# A nanobody against the Listeria tail terminator

The target is the tail terminator from Listeria: MALKEQTILRDFVADVTGLVVRPIFDGIELKVDEKPFATIKLLNDADFSSTKLKDSIESSELYEIVVYPTSNKEQRTICENIKNKLSCASFDEFTVADNIGVQPVGPESPADLLDYHRAYISVTITKRTNRRN

The starting nanobody, numbered sequentially along its chain like the target: QVQLQESGGGLVQAGGSLRLSCAAAGRTSSVRAVGWFRQAPGKEREFVGTMNLVIDLTYYADSVKGRFIISRDNAKNTVYLQMNSLKPEDTAVYYCAARTPRAESWDEYDYWGQGTQVTVSS

Folding the sequences together gives this model.
């Protein structure tokens, strides 16, 4: 699990939105009366050798940020802020890929008040780690 | 590293208004939201409202919605709570609190003021 990169990304999102951003690992309860907030979760990672001599590893990590706003206007404001700020940010620890996705996803049922106005943001990061230790 | 100081409390008749101030000092650039809370004697501290300073969103408890307004003055690093149509039930010590990016839950506020007393007489 890439907790260091997740923490850096979580803190950045919290900084640029002013929202509480909760890391999701297991059955953490999300409550509608705590809206607006966001969550972050690592969906996938993969390693590659970056040279023919196998002297470094490149990692690709896919994060899912879910925004739980109180309105569609909030959703647009929050999601635009996250996408624009991430696109312009530089991190010492990793590079943010420029294919950041934003997808609104509403509730499956009218009674599911948590999921109203919800949006998913997909963020891929890459990093390089040397093997010569 | 963030110091908060409330002011503007006092005694007011029911139906009246007060404006509380929450002045921030220190590393104020790390503050992302300011919350207002209150605590009446013998009761638990309750949420009043919050202002997200990054996206200018406000949120209020149902008990004060429509009567209380949070605003800010960025030049003075100050957040205000305008309390209108005050009721005796609004009598409490009012606290402001600041949230930084490290918060992982909605009720996690890193810095708190000392409180200011608001008393609403009938």
């Amino acid at each position: 699990m890439a907790l260091k990169e997740q923490t850096i990304l979580r803190d950045f999102v919290a900084d640029v939105t002013g929202l509480v951003v909760r890391p999701i690992f297991d059955g953490i309860e999300l409550k509608v009366d705590e809206k607006p907030f966001a969550t972050i979760k690592l969906l996938n990672d993969a390693d590659f050798s970056s040279t023919k001599l196998k002297d470094s590893i490149e990692s690709s990590e896919l994060y899912e940020i879910v925004v739980y706003p109180t309105s569609n206007k909030e959703q647009r404001t929050i999601c635009e802020n996250i996408k624009n700020k991430l696109s312009c940010a530089s991190f010492d620890e990793f590079t943010v890929a420029d294919n950041i996705g934003v997808q609104p996803v509403g509730p499956e049922s009218p009674a599911d008040l948590l999921d109203y106005h919800r949006a998913y943001i997909s963020v891929t990061i890459t990093k390089r780690t040397n093997r010569r230790n | 590293q963030v110091q908060l100081q409330e002011s503007g409390g006092g005694l007011v008749q029911a139906g009246g208004s007060l404006r509380l101030s929450c002045a921030a000092a220190g590393r104020t650039s790390s503050v992302r939201a300011v919350g207002w809370f209150r605590q009446a004697p013998g009761k638990e501290r309750e949420f009043v409202g919050t202002m997200n300073l990054v996206i200018d969103l406000t949120y209020y408890a149902d008990s004060v919605k429509g009567r209380f307004i949070i605003s800010r003055d960025n030049a003075k690093n100050t957040v205000y709570l305008q309390m209108n149509s005050l009721k005796p039930e609004d009598t409490a010590v009012y606290y402001c609190a600041a949230r930084t990016p490290r918060a992982e839950s909605w009720d996690e506020y890193d810095y708190w003021g000392q409180g200011t007393q608001v008393t609403v007489s009938s």

All structures and outcomes here are computed, so statements about binding describe modelled interface quality that no experiment has checked.

## CDR3 and CDR2 along the target helix

Round 1 puts glycine in place of the binder's Arg102, in CDR3, and the predicted effect is negative. The arginine only grazes target Arg10, yet without it the model cannot place the nanobody with confidence. So light a contact does not explain the loss, though glycine may make the loop too flexible. The starting design remains the template, the best design so far and the basis for the next round.

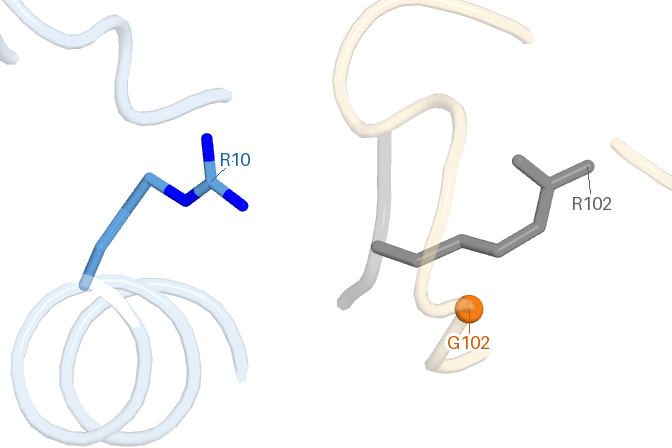
Glycine in place of Arg102 near target Arg10, with the old side chain gray, the new one orange and target residues blue. Each close-up shows one of several predicted models, with close polar atoms joined by dashes; the discussion ignores those that don't recur across predictions.

Glutamine in place of Val54, in CDR2, has a negative predicted effect in round 2. Valine rests against target Thr17 and Gly18, where a helix gives way to a loop, while the variant has no reliable pose. A longer, polar side chain probably fits this close approach less well.

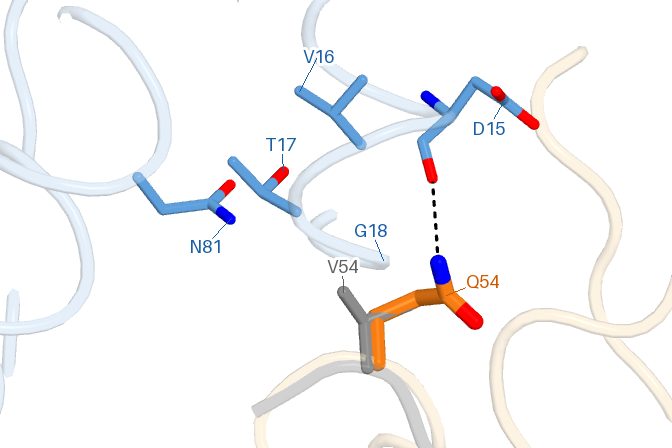
Glutamine in place of Val54, with target residues Asp15 to Gly18 and Asn81.

In round 3, serine stands in place of Arg102, and the predicted effect is negative. The light touch on target Arg10 gives way to an uncertain pose. Serine is less flexible than glycine, so flexibility alone is unlikely to explain both results.

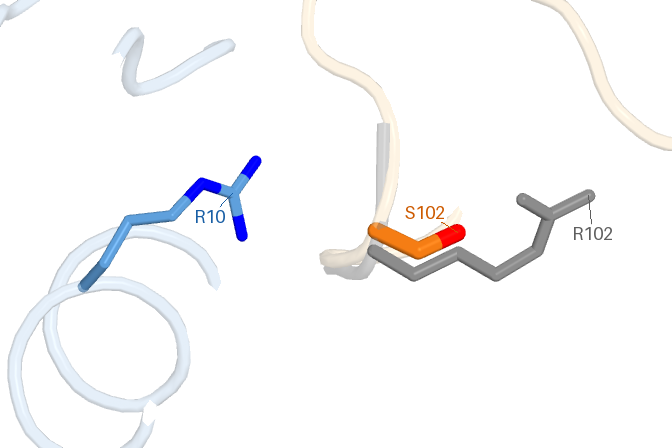
Serine in place of Arg102, beside target Arg10.

## CDR1 and the neighbouring loops

Round 4 combines histidine in place of Arg32, in CDR1, with tyrosine in place of Val54. The predicted effect is strongly negative. Arg32 forms a salt bridge with target Asp15, hydrogen-bonds to its backbone and lies against both Asp15 and Gly18. Histidine is shorter and mostly neutral, and tyrosine is much bulkier than the valine beside target Thr17 and Gly18. No dependable pose emerges, and either substitution could be responsible.

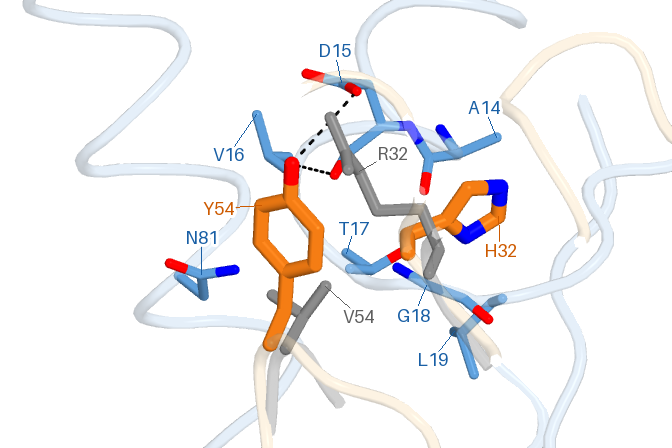
Histidine in place of Arg32 and tyrosine in place of Val54, with target residues Ala14 to Leu19 and Asn81.

With threonine in place of Arg102, round 5 gives a negative predicted effect, and the binder's placement is again uncertain. Glycine, serine and threonine all lack arginine's length and charge. One of those properties may support the loop, but the faint contact with target Arg10 cannot tell us how.

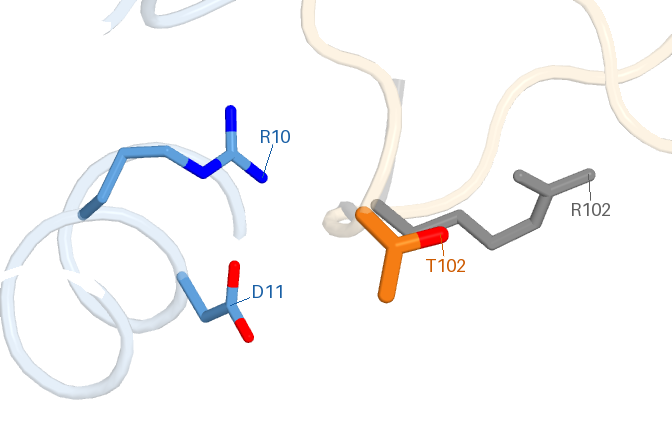
Threonine in place of Arg102, near target Arg10 and Asp11.

Round 6 tries aspartate in place of Arg32, with a strongly negative predicted effect. The model no longer settles on a pose. The likely cause is that the salt bridge to target Asp15 is lost, and two carboxylates would face each other instead.

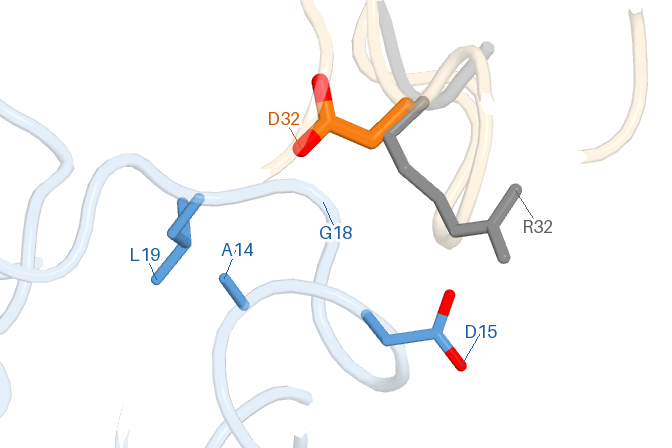
Aspartate in place of Arg32, laid onto the earlier design's pose, with target Ala14, Asp15, Gly18 and Leu19.

For tyrosine in place of Arg32, in round 7, the predicted effect is also strongly negative, and the pose is unresolved. Tyrosine offers a broad surface and a hydrogen-bond donor but no charge. Merely avoiding repulsion with target Asp15 therefore seems insufficient: the position appears to need a cation.

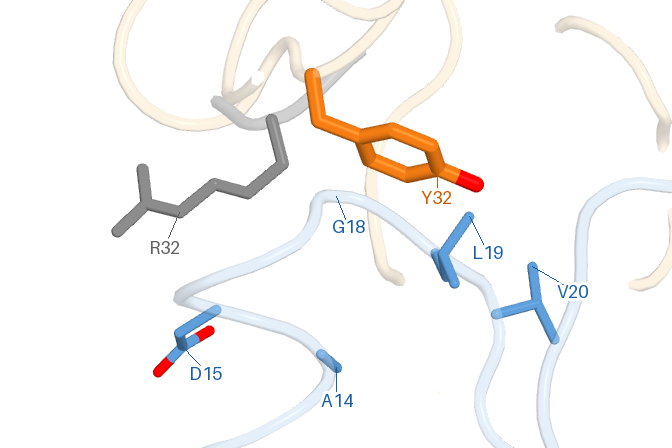
Tyrosine in place of Arg32, with target Ala14, Asp15 and Gly18 to Val20.

## CDR2 and the residues around it

Round 8 places tryptophan where CDR2 has Asn52, and the predicted effect is strongly negative. Asparagine hydrogen-bonds to the backbone of target Thr17 and Gly18 and sits against Gly18. The variant cannot be placed reliably, probably because a large, rigid ring cannot reproduce the bonds of a small amide.

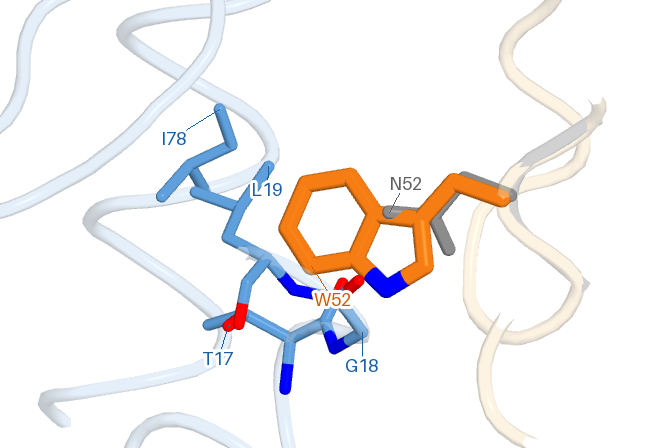
Tryptophan in place of Asn52, laid onto the earlier design's pose, with target Thr17 to Leu19 and Ile78.

Threonine in place of Leu57, in CDR2, has a strongly positive predicted effect in round 9. Leucine presses against Glu74 on a target helix, whereas threonine hardly reaches it. The binder's Ile55, which starts out against target Thr77 and Ile78, now meets Glu74 as well. A smaller, more polar residue may suit this charged neighbour and let the loop settle. This design becomes the template.

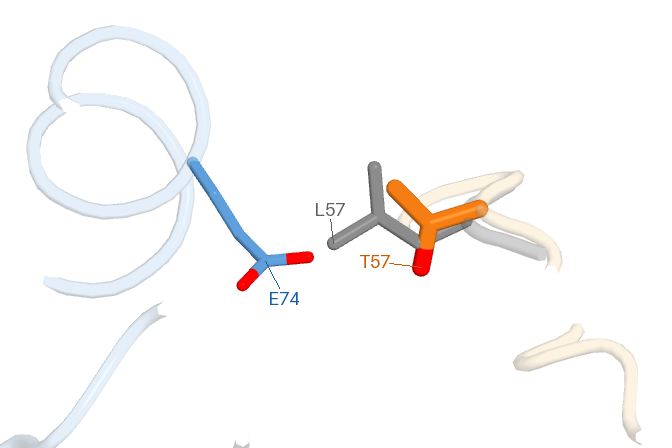
Threonine in place of Leu57, beside target Glu74.

Round 10 introduces arginine in place of Ser105, in CDR3. The predicted effect is positive, and the template takes on Arg105. Serine just brushes target Val20, while arginine comes close to Arg22 on a target strand. Like charges ordinarily repel, so the contacts leave this gain unexplained.

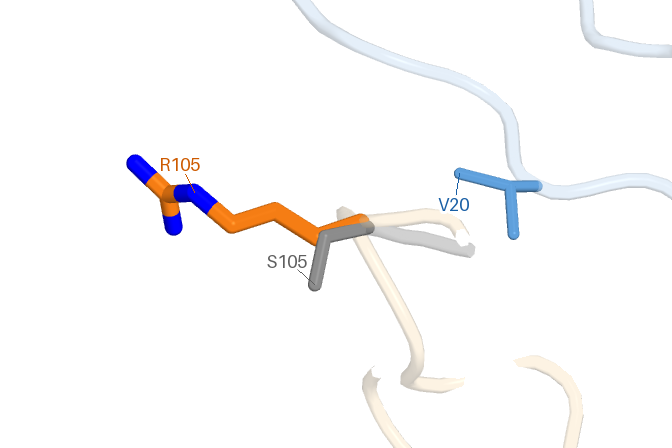
Arginine in place of Ser105, near target Val20.

In round 11, leucine in place of Asn52 gives a strongly negative predicted effect and no trustworthy pose. Leucine is close to asparagine in size, but its side chain cannot hydrogen-bond to the backbone of target Thr17 and Gly18. Together with the tryptophan result, this suggests that the amide itself matters.

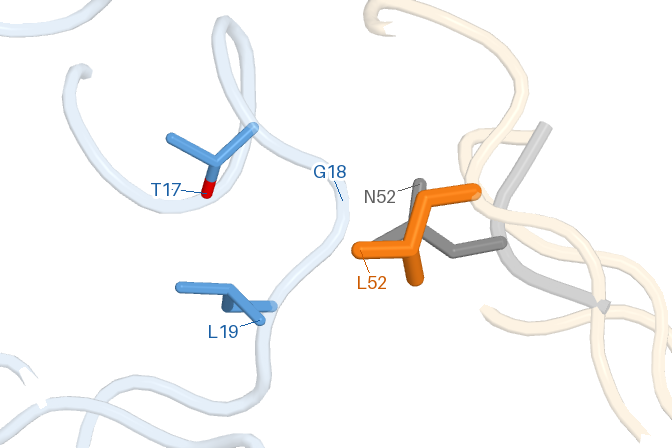
Leucine in place of Asn52, with target Thr17, Gly18 and Leu19.

Round 12 tests tyrosine in place of Val54 on its own, and the predicted effect is strongly negative. Valine's fit against target Thr17 and Gly18 gives way to an undetermined pose. Glutamine and tyrosine are both larger and more polar than valine, so the site seems to prefer a compact hydrophobic group. This substitution could have been enough to cause the loss in round 4, although the template has since changed.

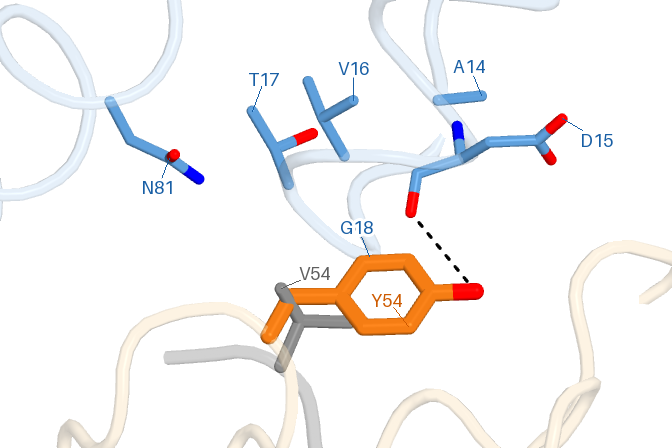
Tyrosine in place of Val54, with target residues Ala14 to Gly18 and Asn81.

## CDR1 at target Asp15

Lysine in place of Arg32 has a positive predicted effect in round 13 and joins the template. It keeps the salt bridge with target Asp15 and the packing against Asp15 and Gly18, but gives up the backbone hydrogen bond. That bond is evidently dispensable, and positive charge is what separates arginine and lysine from the other residues tried here. The contacts do not show why lysine has the edge.

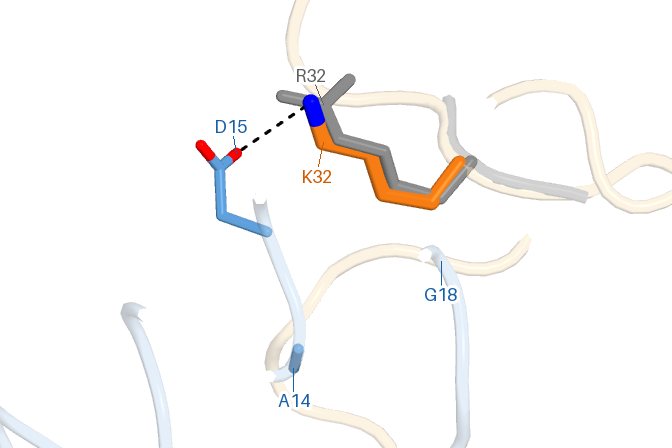
Lysine in place of Arg32, with target Ala14, Asp15 and Gly18.

## CDR3 and the flank of CDR2

Round 14 pairs alanine in place of Thr58 with leucine in place of Glu104. The predicted effect is positive, and both are carried forward. Position 58, in CDR2, has no stable contact with the target before or after. In the outgoing template, Glu104 of CDR3 only skims target Arg10 and the stretch from Val20 to Pro23, whereas leucine lies against Arg10. A hydrophobic residue may suit the aliphatic part of that arginine, but the credit cannot be divided between the substitutions.

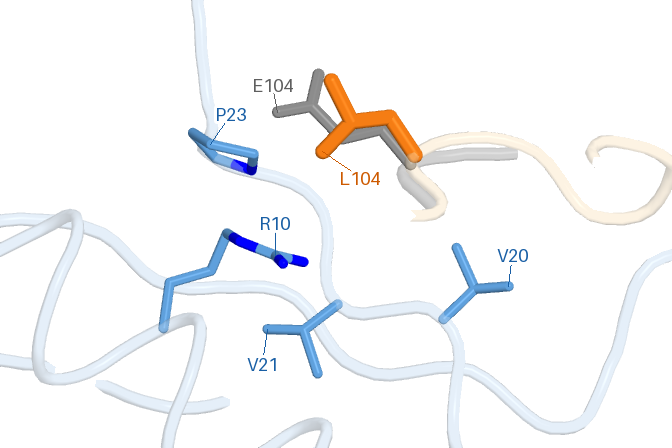
Leucine in place of Glu104, with target Arg10, Val20, Val21 and Pro23.

With valine in place of Ala103, the predicted effect in round 15 is negative. The alanine's backbone hydrogen-bonds to target Arg10, while valine loses that bond and only lightly touches Arg10 and Val20. Its branched side chain may shift the loop, showing how a substitution can disturb even a bond made by the main chain.

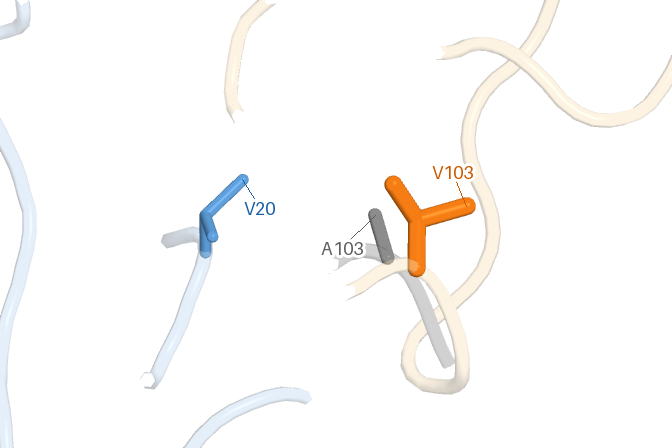
Valine in place of Ala103, near target Val20.

Round 16 uses isoleucine in place of Leu104, and the predicted effect is essentially neutral. Packing on target Arg10 fades to glancing contacts with Arg10 and Val20 to Pro23. Elsewhere, the binder's Tyr59 gains contact with target Thr70, and its Arg105 is no longer close to target Arg22. These shifts may offset one another, or leucine's packing may matter little. The template keeps Leu104.

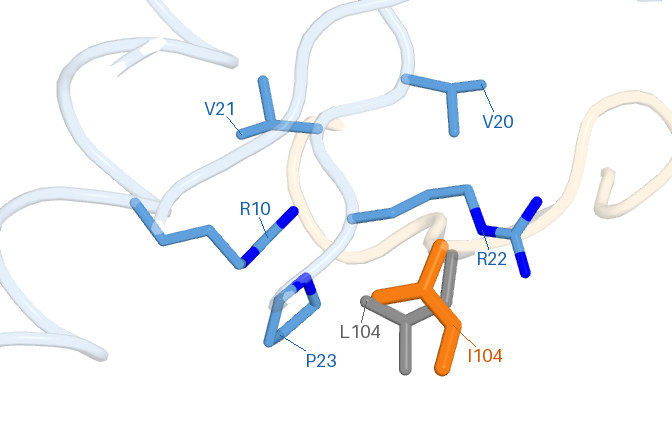
Isoleucine in place of Leu104, with target Arg10 and Val20 to Pro23.

Histidine in place of Arg99, in CDR3, accompanies glutamate in place of Leu104 in round 17, for a strongly negative predicted effect. Arg99 hydrogen-bonds to the backbone of target Gly18 and rests on Val20; histidine keeps only the Val20 contact. Glu104 trades leucine's contact with target Arg10 for one with Pro23. Since earlier templates tolerate Glu104, the lost hydrogen bond is a plausible cause, though this round does not isolate it.

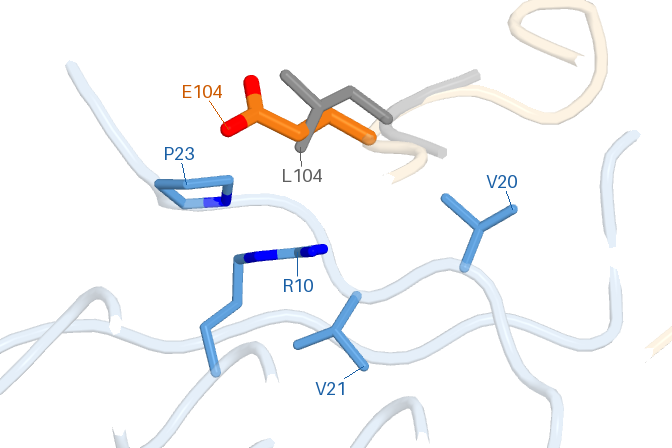
Glutamate in place of Leu104, with target Arg10, Val20, Val21 and Pro23.

Round 18 brings phenylalanine in place of Tyr59, in CDR2, and asparagine in place of Arg99. The predicted effect is strongly negative. In the template, Tyr59 lies against target Pro36 and Glu74 and hydrogen-bonds to Glu74. Phenylalanine lacks the hydroxyl for that bond, and asparagine is probably too short to reach the target's Gly18 backbone as arginine does. The model finds no convincing pose, and either loss could account for it.

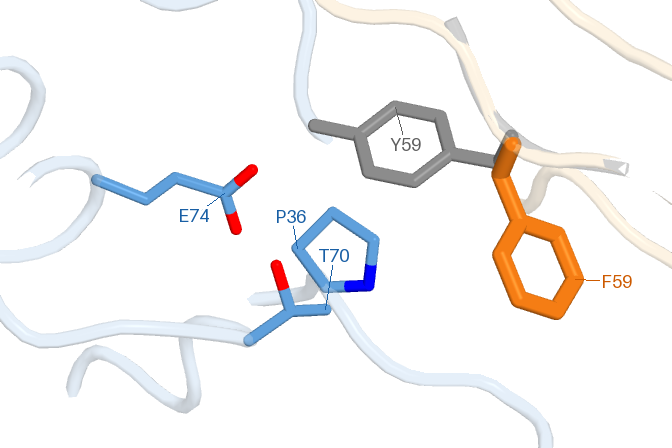
Phenylalanine in place of Tyr59, laid onto the earlier design's pose, with target Pro36, Thr70 and Glu74.

## The whole interface

The best design is the template from round 14, carrying Lys32, Thr57, Ala58, Leu104 and Arg105. Its interface is modelled with confidence and is predicted to be far better than the starting one.

Its sequence is: QVQLQESGGGLVQAGGSLRLSCAAAGRTSSVKAVGWFRQAPGKEREFVGTMNLVIDTAYYADSVKGRFIISRDNAKNTVYLQMNSLKPEDTAVYYCAARTPRALRWDEYDYWGQGTQVTVSS

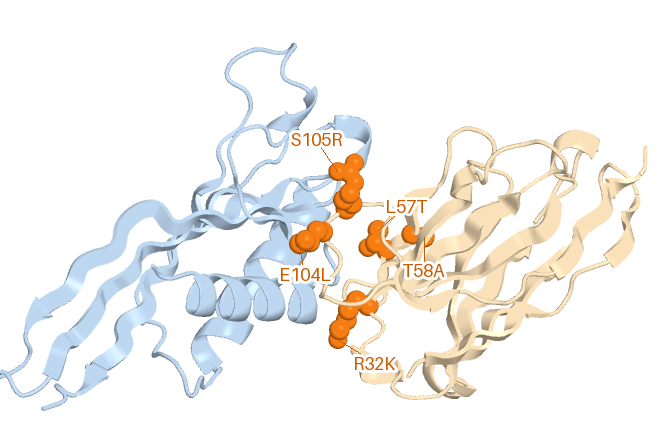
The whole final complex, with the target pale blue, the binder pale orange and the side chains that differ from the start as orange spheres.

The predictions favor a binder centred on the target's Asp15, Thr17 and Gly18. They call for a cation at binder position 32, preferably lysine, a small amide at 52 to bond with the target backbone, and a compact hydrophobic residue at 54. Arg99 and Tyr59, which bond to target Gly18 and Glu74 respectively, look worth keeping, although each is only tested alongside another substitution.

Near target Glu74, threonine is favored over leucine at binder position 57. Near target Arg10, the predictions prefer alanine at 103 and accept either leucine or isoleucine at 104. They also favor arginine at 102 and 105, for reasons the contacts do not reveal. The binder's Ile55, Pro101 and Trp106 contribute contacts but remain untested.

The predictions argue against neutral or acidic residues at 32, hydrophobic replacements at 52, larger polar side chains at 54, small ones at 102 and branching at 103.